Editing a minibinder against a bacterial tetratricopeptide repeat protein

The target was a bacterial tetratrico peptide repeat group 5 domain-containing protein.

Target sequence: MRLAEEFPDDASIHYQCAWSFDILGEEAKAVPFYEKAIKFGLPPQDLEGALLGLGSTYRTLGEYKKSKSTFLKGIELFPDNKAIQTFYSMTLYNLNEHSKAMELLLKCLIDTTKDPELSSYKKAIEFYSDKLDEIWK

Starting binder sequence: SSSSEESKIRRLREIAEIFKDEVSRNYGDPELERLLERVEKLINAGNVDEAESLLVYFIIEFRMKYPKAAPDFLKFLSYKFKRR

Backbone model:
């Protein structure tokens, strides 16, 4: 359908077109719709989803630097969103920032776990999260 | 047709069939069912770009009509087809 052509400044219509193309496996087509939706201004709940969606779509296309920039904006605006942080760590992996990816995922793990055994190790896991390459006597 | 077009036709057909099963089983919505029948006819006729456009319209309508139930199903589909 040509809804985006009939309502060219409607952020919501562009956002809906974007995730529809993502569902159809047409990630390259989805990108400009995400970008326009974000540019035109989305309410916070939709903006949160659009930044996650665009960051993930860029990653799927191999546009890892654009993915990183998009996810960093999402983390700045929505710092409690663990899904954005988790997908960001995947992009960090693709950029060979493996230590940073592990640090982020370990922090996400301890922040979200309901497992009593993991919870008992929260301080230890946090302590090691940015020291994975260190050797201890 | 090209191998890229054949792959797209196969993907669109599979997605349309999954939607057809979901709508008939869980919603019984005749308007949405008619849209999917039109998509199937376009795919069978080789009108790939028209079928894609109608599927985009269907997805938007489906989410608008069922805003609480449809998002989880649509999110599942987006991950299922990313490996293609």
């Amino acid at each position: 359908m040509r809804l985006a052509e009939e309502f060219p400044d409607d952020a919501s219509i562009h956002y809906q077109c974007a995730w529809s193309f993502d569902i159809l496996g047409e990630e390259a087509k989805a990108v400009p719709f995400y970008e326009k939706a974000i540019k035109f201004g989305l309410p916070p709940q939709d903006l949160e989803g659009a930044l996650l969606g665009l960051g993930s779509t860029y990653r799927t296309l191999g546009e890892y630097k654009k993915s990183k920039s998009t996810f960093l904006k999402g983390i700045e605006l929505f710092p409690d969103n663990k899904a954005i942080q988790t997908f960001y760590s995947m992009t960090l992996y693709n950029l060979n920032e493996h230590s940073k990816a592990m640090e982020l995922l370990l922090k996400c793990l301890i922040d979200t776990t309901k497992d009593p055994e993991l919870s008992s190790y929260k301080k230890a896991i946090e302590f090691y999260s940015d020291k994975l390459d260190e050797i201890w006597k | 047709s090209s191998s890229s077009e054949e792959s797209k036709i196969r993907r669109l057909r599979e997605i349309a069939e999954i939607f057809k099963d979901e709508v008939s089983r869980n919603y019984g919505d005749p308007e949405l069912e008619r849209l999917l029948e039109r998509v199937e006819k376009l795919i069978n006729a080789g009108n790939v770009d028209e079928a894609e456009s109608l599927l985009v319209y269907f997805i938007i309508e489906f989410r608008m009509k069922y805003p609480k139930a449809a998002p989880d199903f649509l999110k599942f589909l987006s991950y299922k087809f990313k490996r293609r």

All structures and binding effects described here were predicted by computation, and none was measured experimentally.

1. The first mutant carried Arg63→Ile in helix 3 of the binder, where arginine had rested against target Trp19. Predicted affinity decreased relative to the starting design, which remained the baseline. The mutant could not be placed reliably on the target. Arginine can lie flat against an aromatic ring, and in this setting the shorter isoleucine may have been a poor substitute.

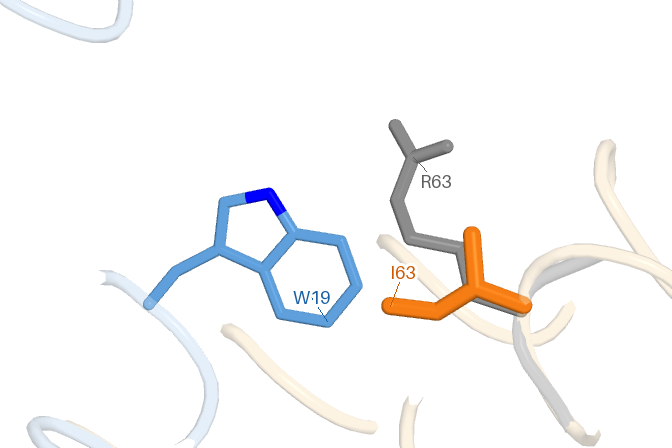
Arg63→Ile beside target Trp19, with the mutant laid onto the earlier pose, the old side chain in gray, the new one in orange and the target in blue. Here and below, any dashes link polar atoms that lie close in one sampled model; the text counts only contacts that most of the models share.

2. Phe19→Tyr + Ser53→Arg + Ser78→Ala + Lys82→Val spanned much of the binder. Phe19 had grazed target Ile23, Ser53 had grazed target Met1, Ser78 had lain against target Ile23, and Lys82 had formed a salt bridge with target Glu27. Predicted affinity decreased, and no dependable binding mode emerged. Losing the lysine's charge was one plausible cause among several.

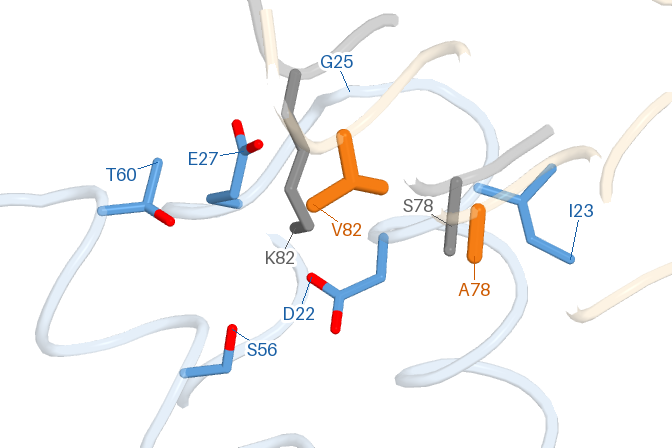
Lys82→Val and Ser78→Ala, with target residues including Asp22, Ile23 and Glu27.

3. In Ser53→Val + Ile60→Ser + Leu74→Phe + Phe81→Asn, the binder's Ile60 had contacted target Gln16 and its Leu74 target Ile23. Its Ser53 and Phe81 had only brushed target Met1 and Ile23, respectively. The decrease in predicted affinity was large. The new contacts were uncertain, but exchanging isoleucine and phenylalanine for polar residues probably eroded the binder's nonpolar face.

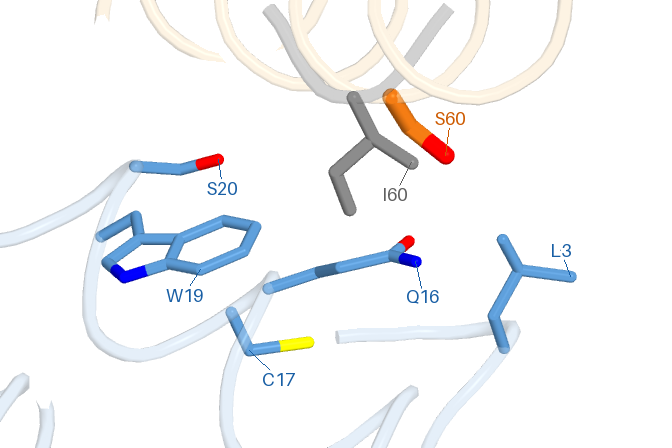
Ile60→Ser among target Leu3, Gln16, Cys17, Trp19 and Ser20.

4. Lys82→Arg + Arg83→Gly altered the binder's C-terminal loop, where Lys82 had paired with target Glu27 and Arg83 had no lasting partner. Predicted affinity increased, and this mutant became the baseline. Arg82 formed a salt bridge with target Asp22, hydrogen-bonded to target Thr57 and lay against target Ser56 and Thr60. The Gly83 backbone hydrogen-bonded to target Glu27. Arginine's broad charged tip and glycine's flexibility may together have seated the loop better.

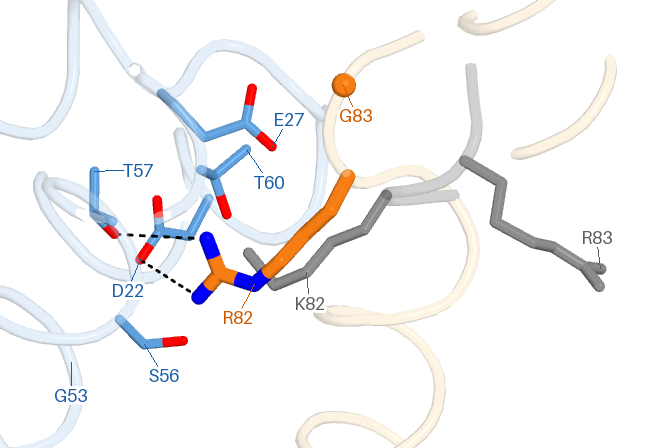
Lys82→Arg + Arg83→Gly, with target Asp22, Glu27, Ser56, Thr57 and Thr60.

5. Glu50→Asp + Ser53→Asn + Ile59→Leu + Arg63→Tyr all fell in binder helix 3. Ile59 had nestled among target Trp19, Ser20, Ile23 and Leu24, and Arg63 had met the same tryptophan. Ser53 had skimmed target Met1, while Glu50 had no regular partner. Predicted affinity decreased sharply, leaving the binding geometry uncertain. Reshaping the side chains around target Trp19 may have spoiled the fit.

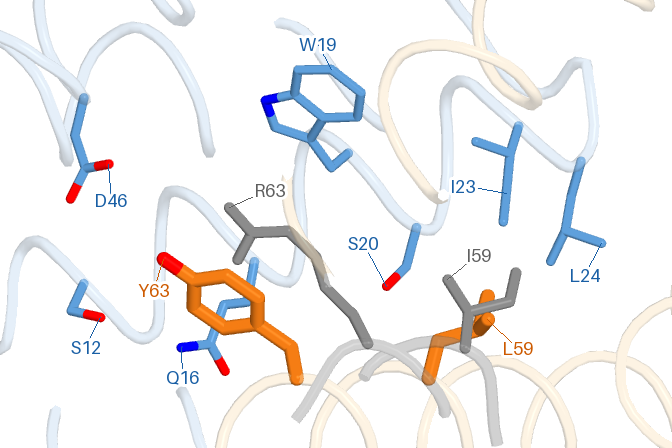
Ile59→Leu and Arg63→Tyr, with target Gln16, Trp19, Ser20, Ile23 and Leu24.

6. The single edit Ile59→Asn replaced the binder residue lying among target Trp19, Ser20, Ile23 and Leu24. Predicted affinity decreased. Asparagine kept only the contact with the serine, losing its hydrophobic partners. Since the two side chains are similar in size, the polar amide was probably ill suited to this oily patch.

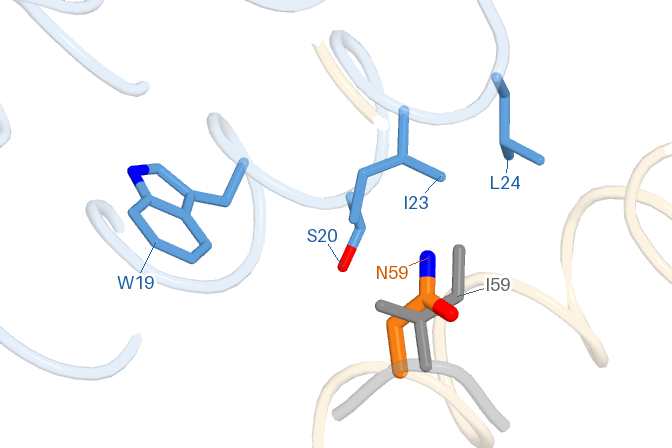
Ile59→Asn, with target Trp19, Ser20, Ile23 and Leu24.

7. The next mutant combined Val56→Lys + Ile59→Tyr + Leu77→Met + Ser78→Gly. Binder Val56 had touched target Ser20 and Phe21, Ile59 had occupied the patch just described, and Leu77 and Ser78 had both met target Ile23. A large decrease in predicted affinity followed, with no trustworthy model of the complex. A charge and a bulky ring were probably hard to accommodate there, and glycine may have loosened binder helix 4.

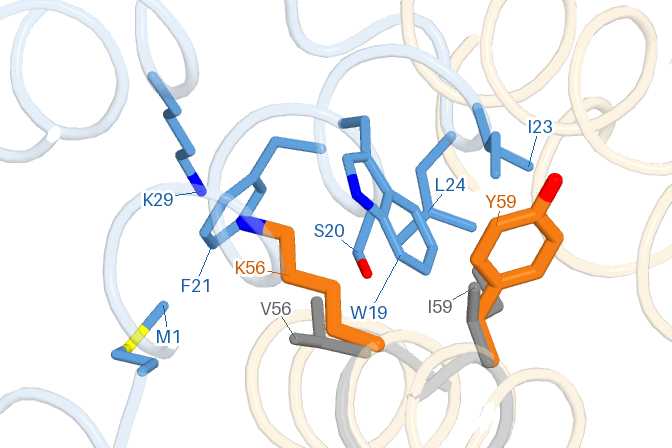
Ile59→Tyr and Val56→Lys laid onto the earlier pose, with target Trp19, Ser20, Phe21, Ile23 and Leu24.

8. Arg11→Asp reversed a charge in binder helix 1. The arginine had formed a salt bridge with target Glu26 and a hydrogen bond to the backbone of target Leu24. This edit alone greatly decreased predicted affinity. Although the mutant's contacts could not be established, the chemistry suggested a reason: aspartate cannot donate that hydrogen bond and would repel the glutamate.

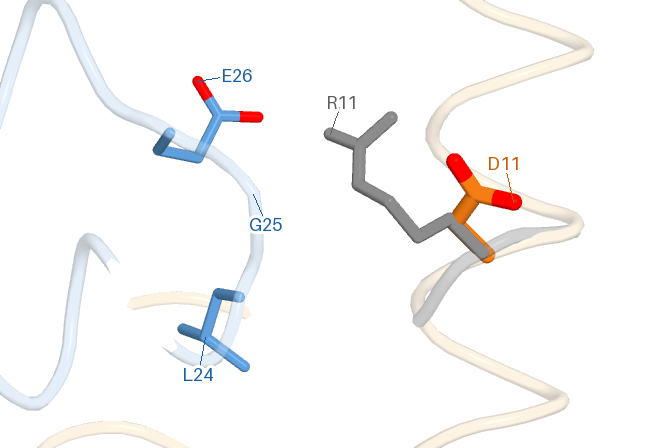
Arg11→Asp near target Leu24, Gly25 and Glu26.

9. In Ser7→Arg + Phe19→Leu + Arg63→Met + Arg84→Gln, binder Phe19 had leaned on target Ile23 and binder Arg63 on target Trp19. Arg84 had just reached target Gly25, and Ser7 had no stable contact. Predicted affinity decreased. Met63 still met the tryptophan, but the other new residues did not engage the target. Binder Arg11 gained a contact with target Gly25, while binder Tyr79 lost target Phe87. Reduced aromatic packing may have accounted for the result.

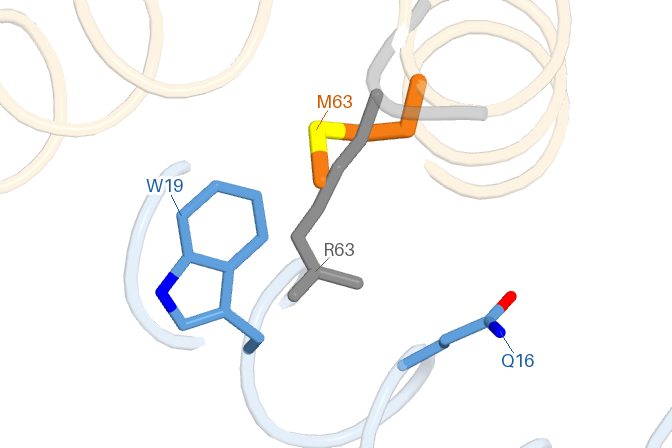
Arg63→Met, with target Gln16 and Trp19.

10. Arg63→Ser + Arg82→Asn exchanged two binder arginines, the first lying against target Trp19 and the second engaging target Asp22, Ser56, Thr57 and Thr60. Predicted affinity decreased steeply, and the binder's placement became unreliable. These short, neutral side chains probably lacked the reach of arginine, and asparagine could not preserve the salt bridge.

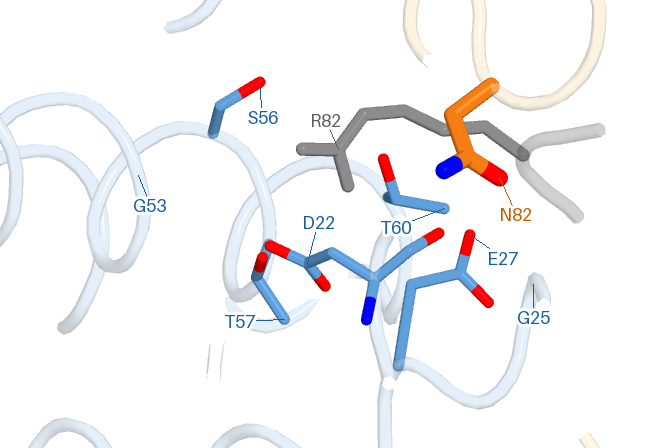
Arg82→Asn laid onto the earlier pose, with target Asp22, Ser56, Thr57 and Thr60.

11. Glu50→Gln + Ile60→Asp + Leu74→Phe + Tyr79→Gly changed binder helices 3 and 4. Ile60, Leu74 and Tyr79 had contacted target Gln16, Ile23 and Phe87, respectively, while Glu50 had no steady partner. Predicted affinity decreased. The binder shifted, with Asp60 touching target Met1 and pairing with target Arg2, Phe74 meeting target Trp19, and Gly79 making no lasting contact. Binder Arg11 traded its bonds to target Leu24 and Glu26 for one to the backbone of target Ile23. The new interactions apparently did not repay those lost.

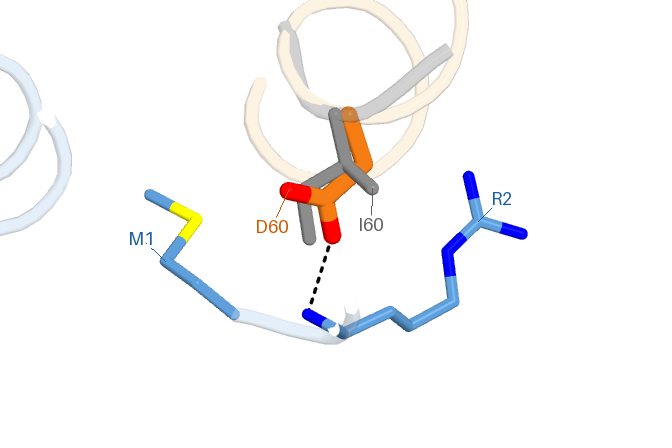
Ile60→Asp beside target Met1 and Arg2, with the old binder laid onto the new pose.

12. In Val56→Ala + Arg63→Gln + Tyr79→Phe + Arg82→Lys, binder Val56 had touched target Ser20 and Phe21, Arg63 target Trp19, and Tyr79 target Phe87. Arg82 had held the site around target Asp22 and Thr57. The mutant showed a large decrease in predicted affinity and no well-defined binding mode. Alanine may have left a gap, and lysine, despite its charge, probably could not reproduce arginine's hydrogen bonding.

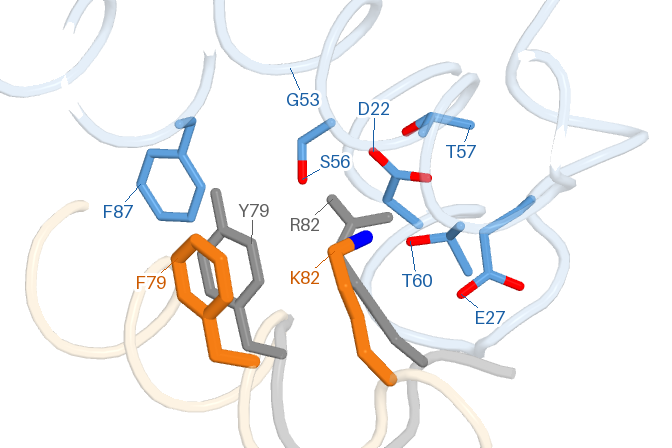
Arg82→Lys and Tyr79→Phe, with target residues including Asp22, Thr57 and Phe87.

13. Leu12→Tyr replaced a residue of binder helix 1 that had sat against target Leu24. Predicted affinity increased, and the edit entered the baseline. Tyrosine kept the same partner, so the contacts alone did not explain the gain, although its ring may have covered the target leucine more fully.

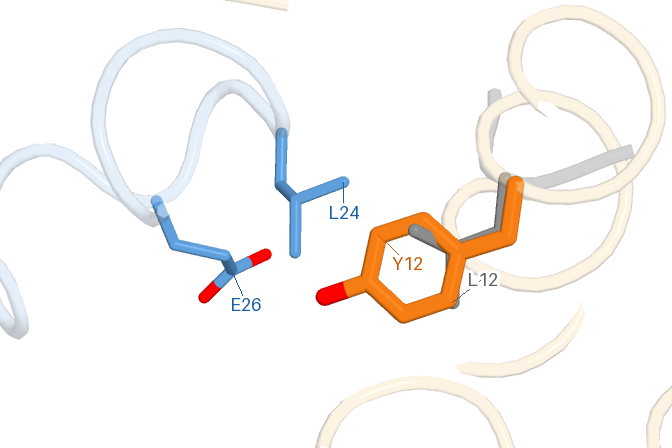
Leu12→Tyr, with target Leu24 and Glu26.

14. Arg10→Lys + Ser53→Glu + Met64→Gln + Lys65→Arg involved binder residues with no persistent target contacts, apart from a glancing one between Met64 and target Gln16. An increase in predicted affinity made this mutant the baseline. Glu53 lay against target Met1 and Arg2, forming both a salt bridge with that arginine and a hydrogen bond to its backbone. Binder Val56 also reached target Met1. Because the other new residues made no steady contacts, Glu53 was the likeliest contributor, though it was not tested alone.

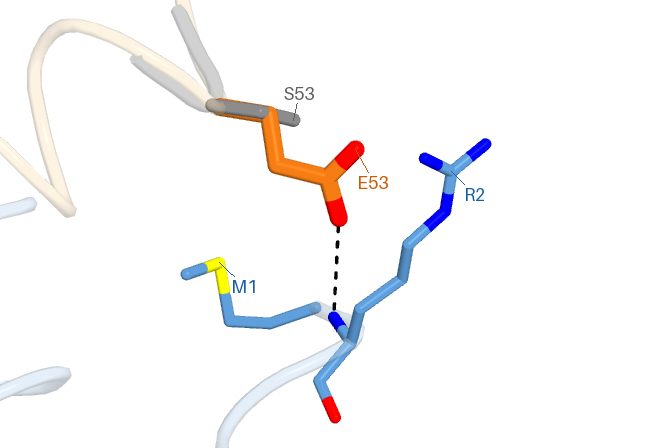
Ser53→Glu beside target Met1 and Arg2.

15. In Arg11→Val + Ile60→Glu + Arg63→Phe + Leu77→Ile, binder Arg11 had bonded to target Leu24 and Glu26. Binder Ile60, Arg63 and Leu77 had met target Gln16, Trp19 and Ile23, respectively. Predicted affinity decreased greatly, and the complex could not be modelled with confidence. Valine can make neither of Arg11's polar interactions, a likely cause given mutant 8, although the other edits may have contributed.

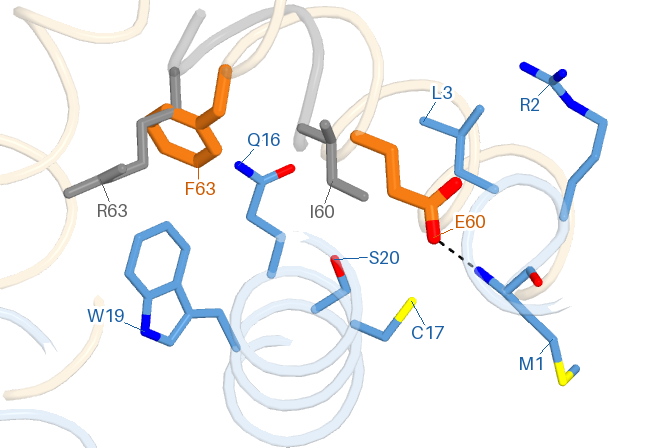
Ile60→Glu and Arg63→Phe, with target residues including Leu3, Gln16 and Trp19.

16. Ser24→Glu + Glu33→Tyr + Val39→Ala + Phe81→Tyr changed binder helices 1, 2 and 4. Only Phe81 had reached the target, brushing its Gly25. Predicted affinity was essentially unchanged, and the baseline was retained. Tyr81 lightly touched target Ile23, Gly25 and Glu27, while binder Leu77 lost its contact with target Ile23. The edited positions probably lay too far toward the margins to matter much.

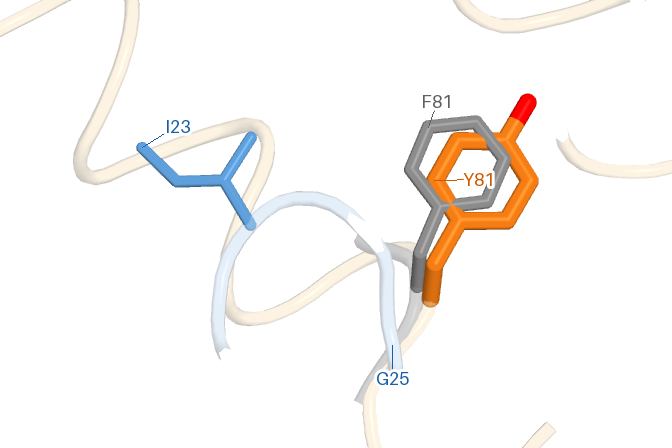
Phe81→Tyr near target Ile23 and Gly25.

17. In Lys8→Arg + Leu55→Phe + Arg63→Ile + Ser78→Thr, binder Lys8 had paired with target Glu26 while lying near the like-charged target Lys29. Binder Leu55, Arg63 and Ser78 had touched target Leu24, Trp19 and Ile23, respectively. Predicted affinity increased, and all four edits were kept. Arg8 and Phe55 retained their predecessors' partners, Ile63 met target Gln16 and Trp19, and Thr78 hydrogen-bonded to that tryptophan. Binder Tyr12 gained a hydrogen bond to target Glu26, and binder Ile15 and Phe19 closed onto target Ile23, although Glu53 lost target Met1 and Ile59 lost target Trp19. Since Arg63→Ile alone had been unfavorable in mutant 1, either its effect depended on its surroundings or the accompanying edits outweighed it.

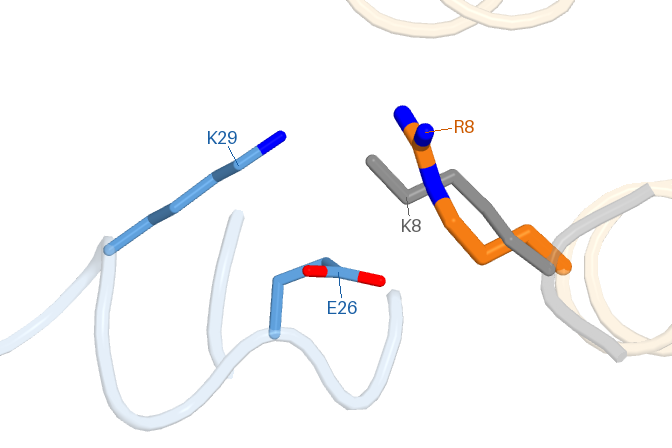
Lys8→Arg, with target Glu26 and Lys29.

Mutant 17 was the best design overall, with a confidently modelled interface and a large increase in predicted affinity over the start. It combined the edits of mutants 4, 13, 14 and 17.

Final binder sequence: SSSSEESRIKRYREIAEIFKDEVSRNYGDPELERLLERVEKLINAGNVDEAEELFVYFIIEFIQRYPKAAPDFLKFLTYKFRGR

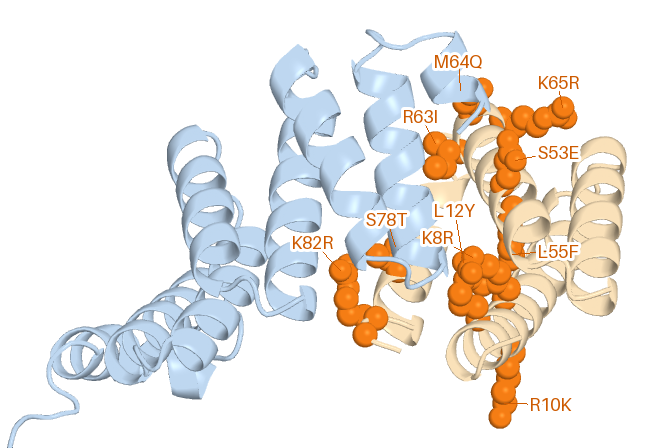
The final complex, with the target in pale blue, the binder in pale orange and the side chains that differ from the start as orange spheres.

The predictions favored a binder that covered target Trp19, Phe21, Ile23 and Leu24 with hydrophobic side chains. The binder's compact, branched Val56 and Ile59 formed the center, flanked by Ile15, Ile60, Leu74 and Leu77 and by the rings of Tyr12, Phe19 and Phe55. Binder Tyr79 added an aromatic contact with target Phe87. Binder position 63 was less clear-cut, since isoleucine was favored there only in combination with other edits.

Around this center, the predictions favored complementary charges: binder Arg11 and a basic residue at position 8 facing target Glu26, binder Glu52 facing target Lys29, binder Glu53 facing target Arg2, and binder Arg82, followed by glycine, facing target Asp22. The clearest changes to avoid, each tested alone, were an acidic residue at binder position 11 and a polar amide at 59. Mutants that replaced binder Val56, Ile60 or Arg82 also consistently lost predicted affinity, although each carried other edits that may have shared the responsibility.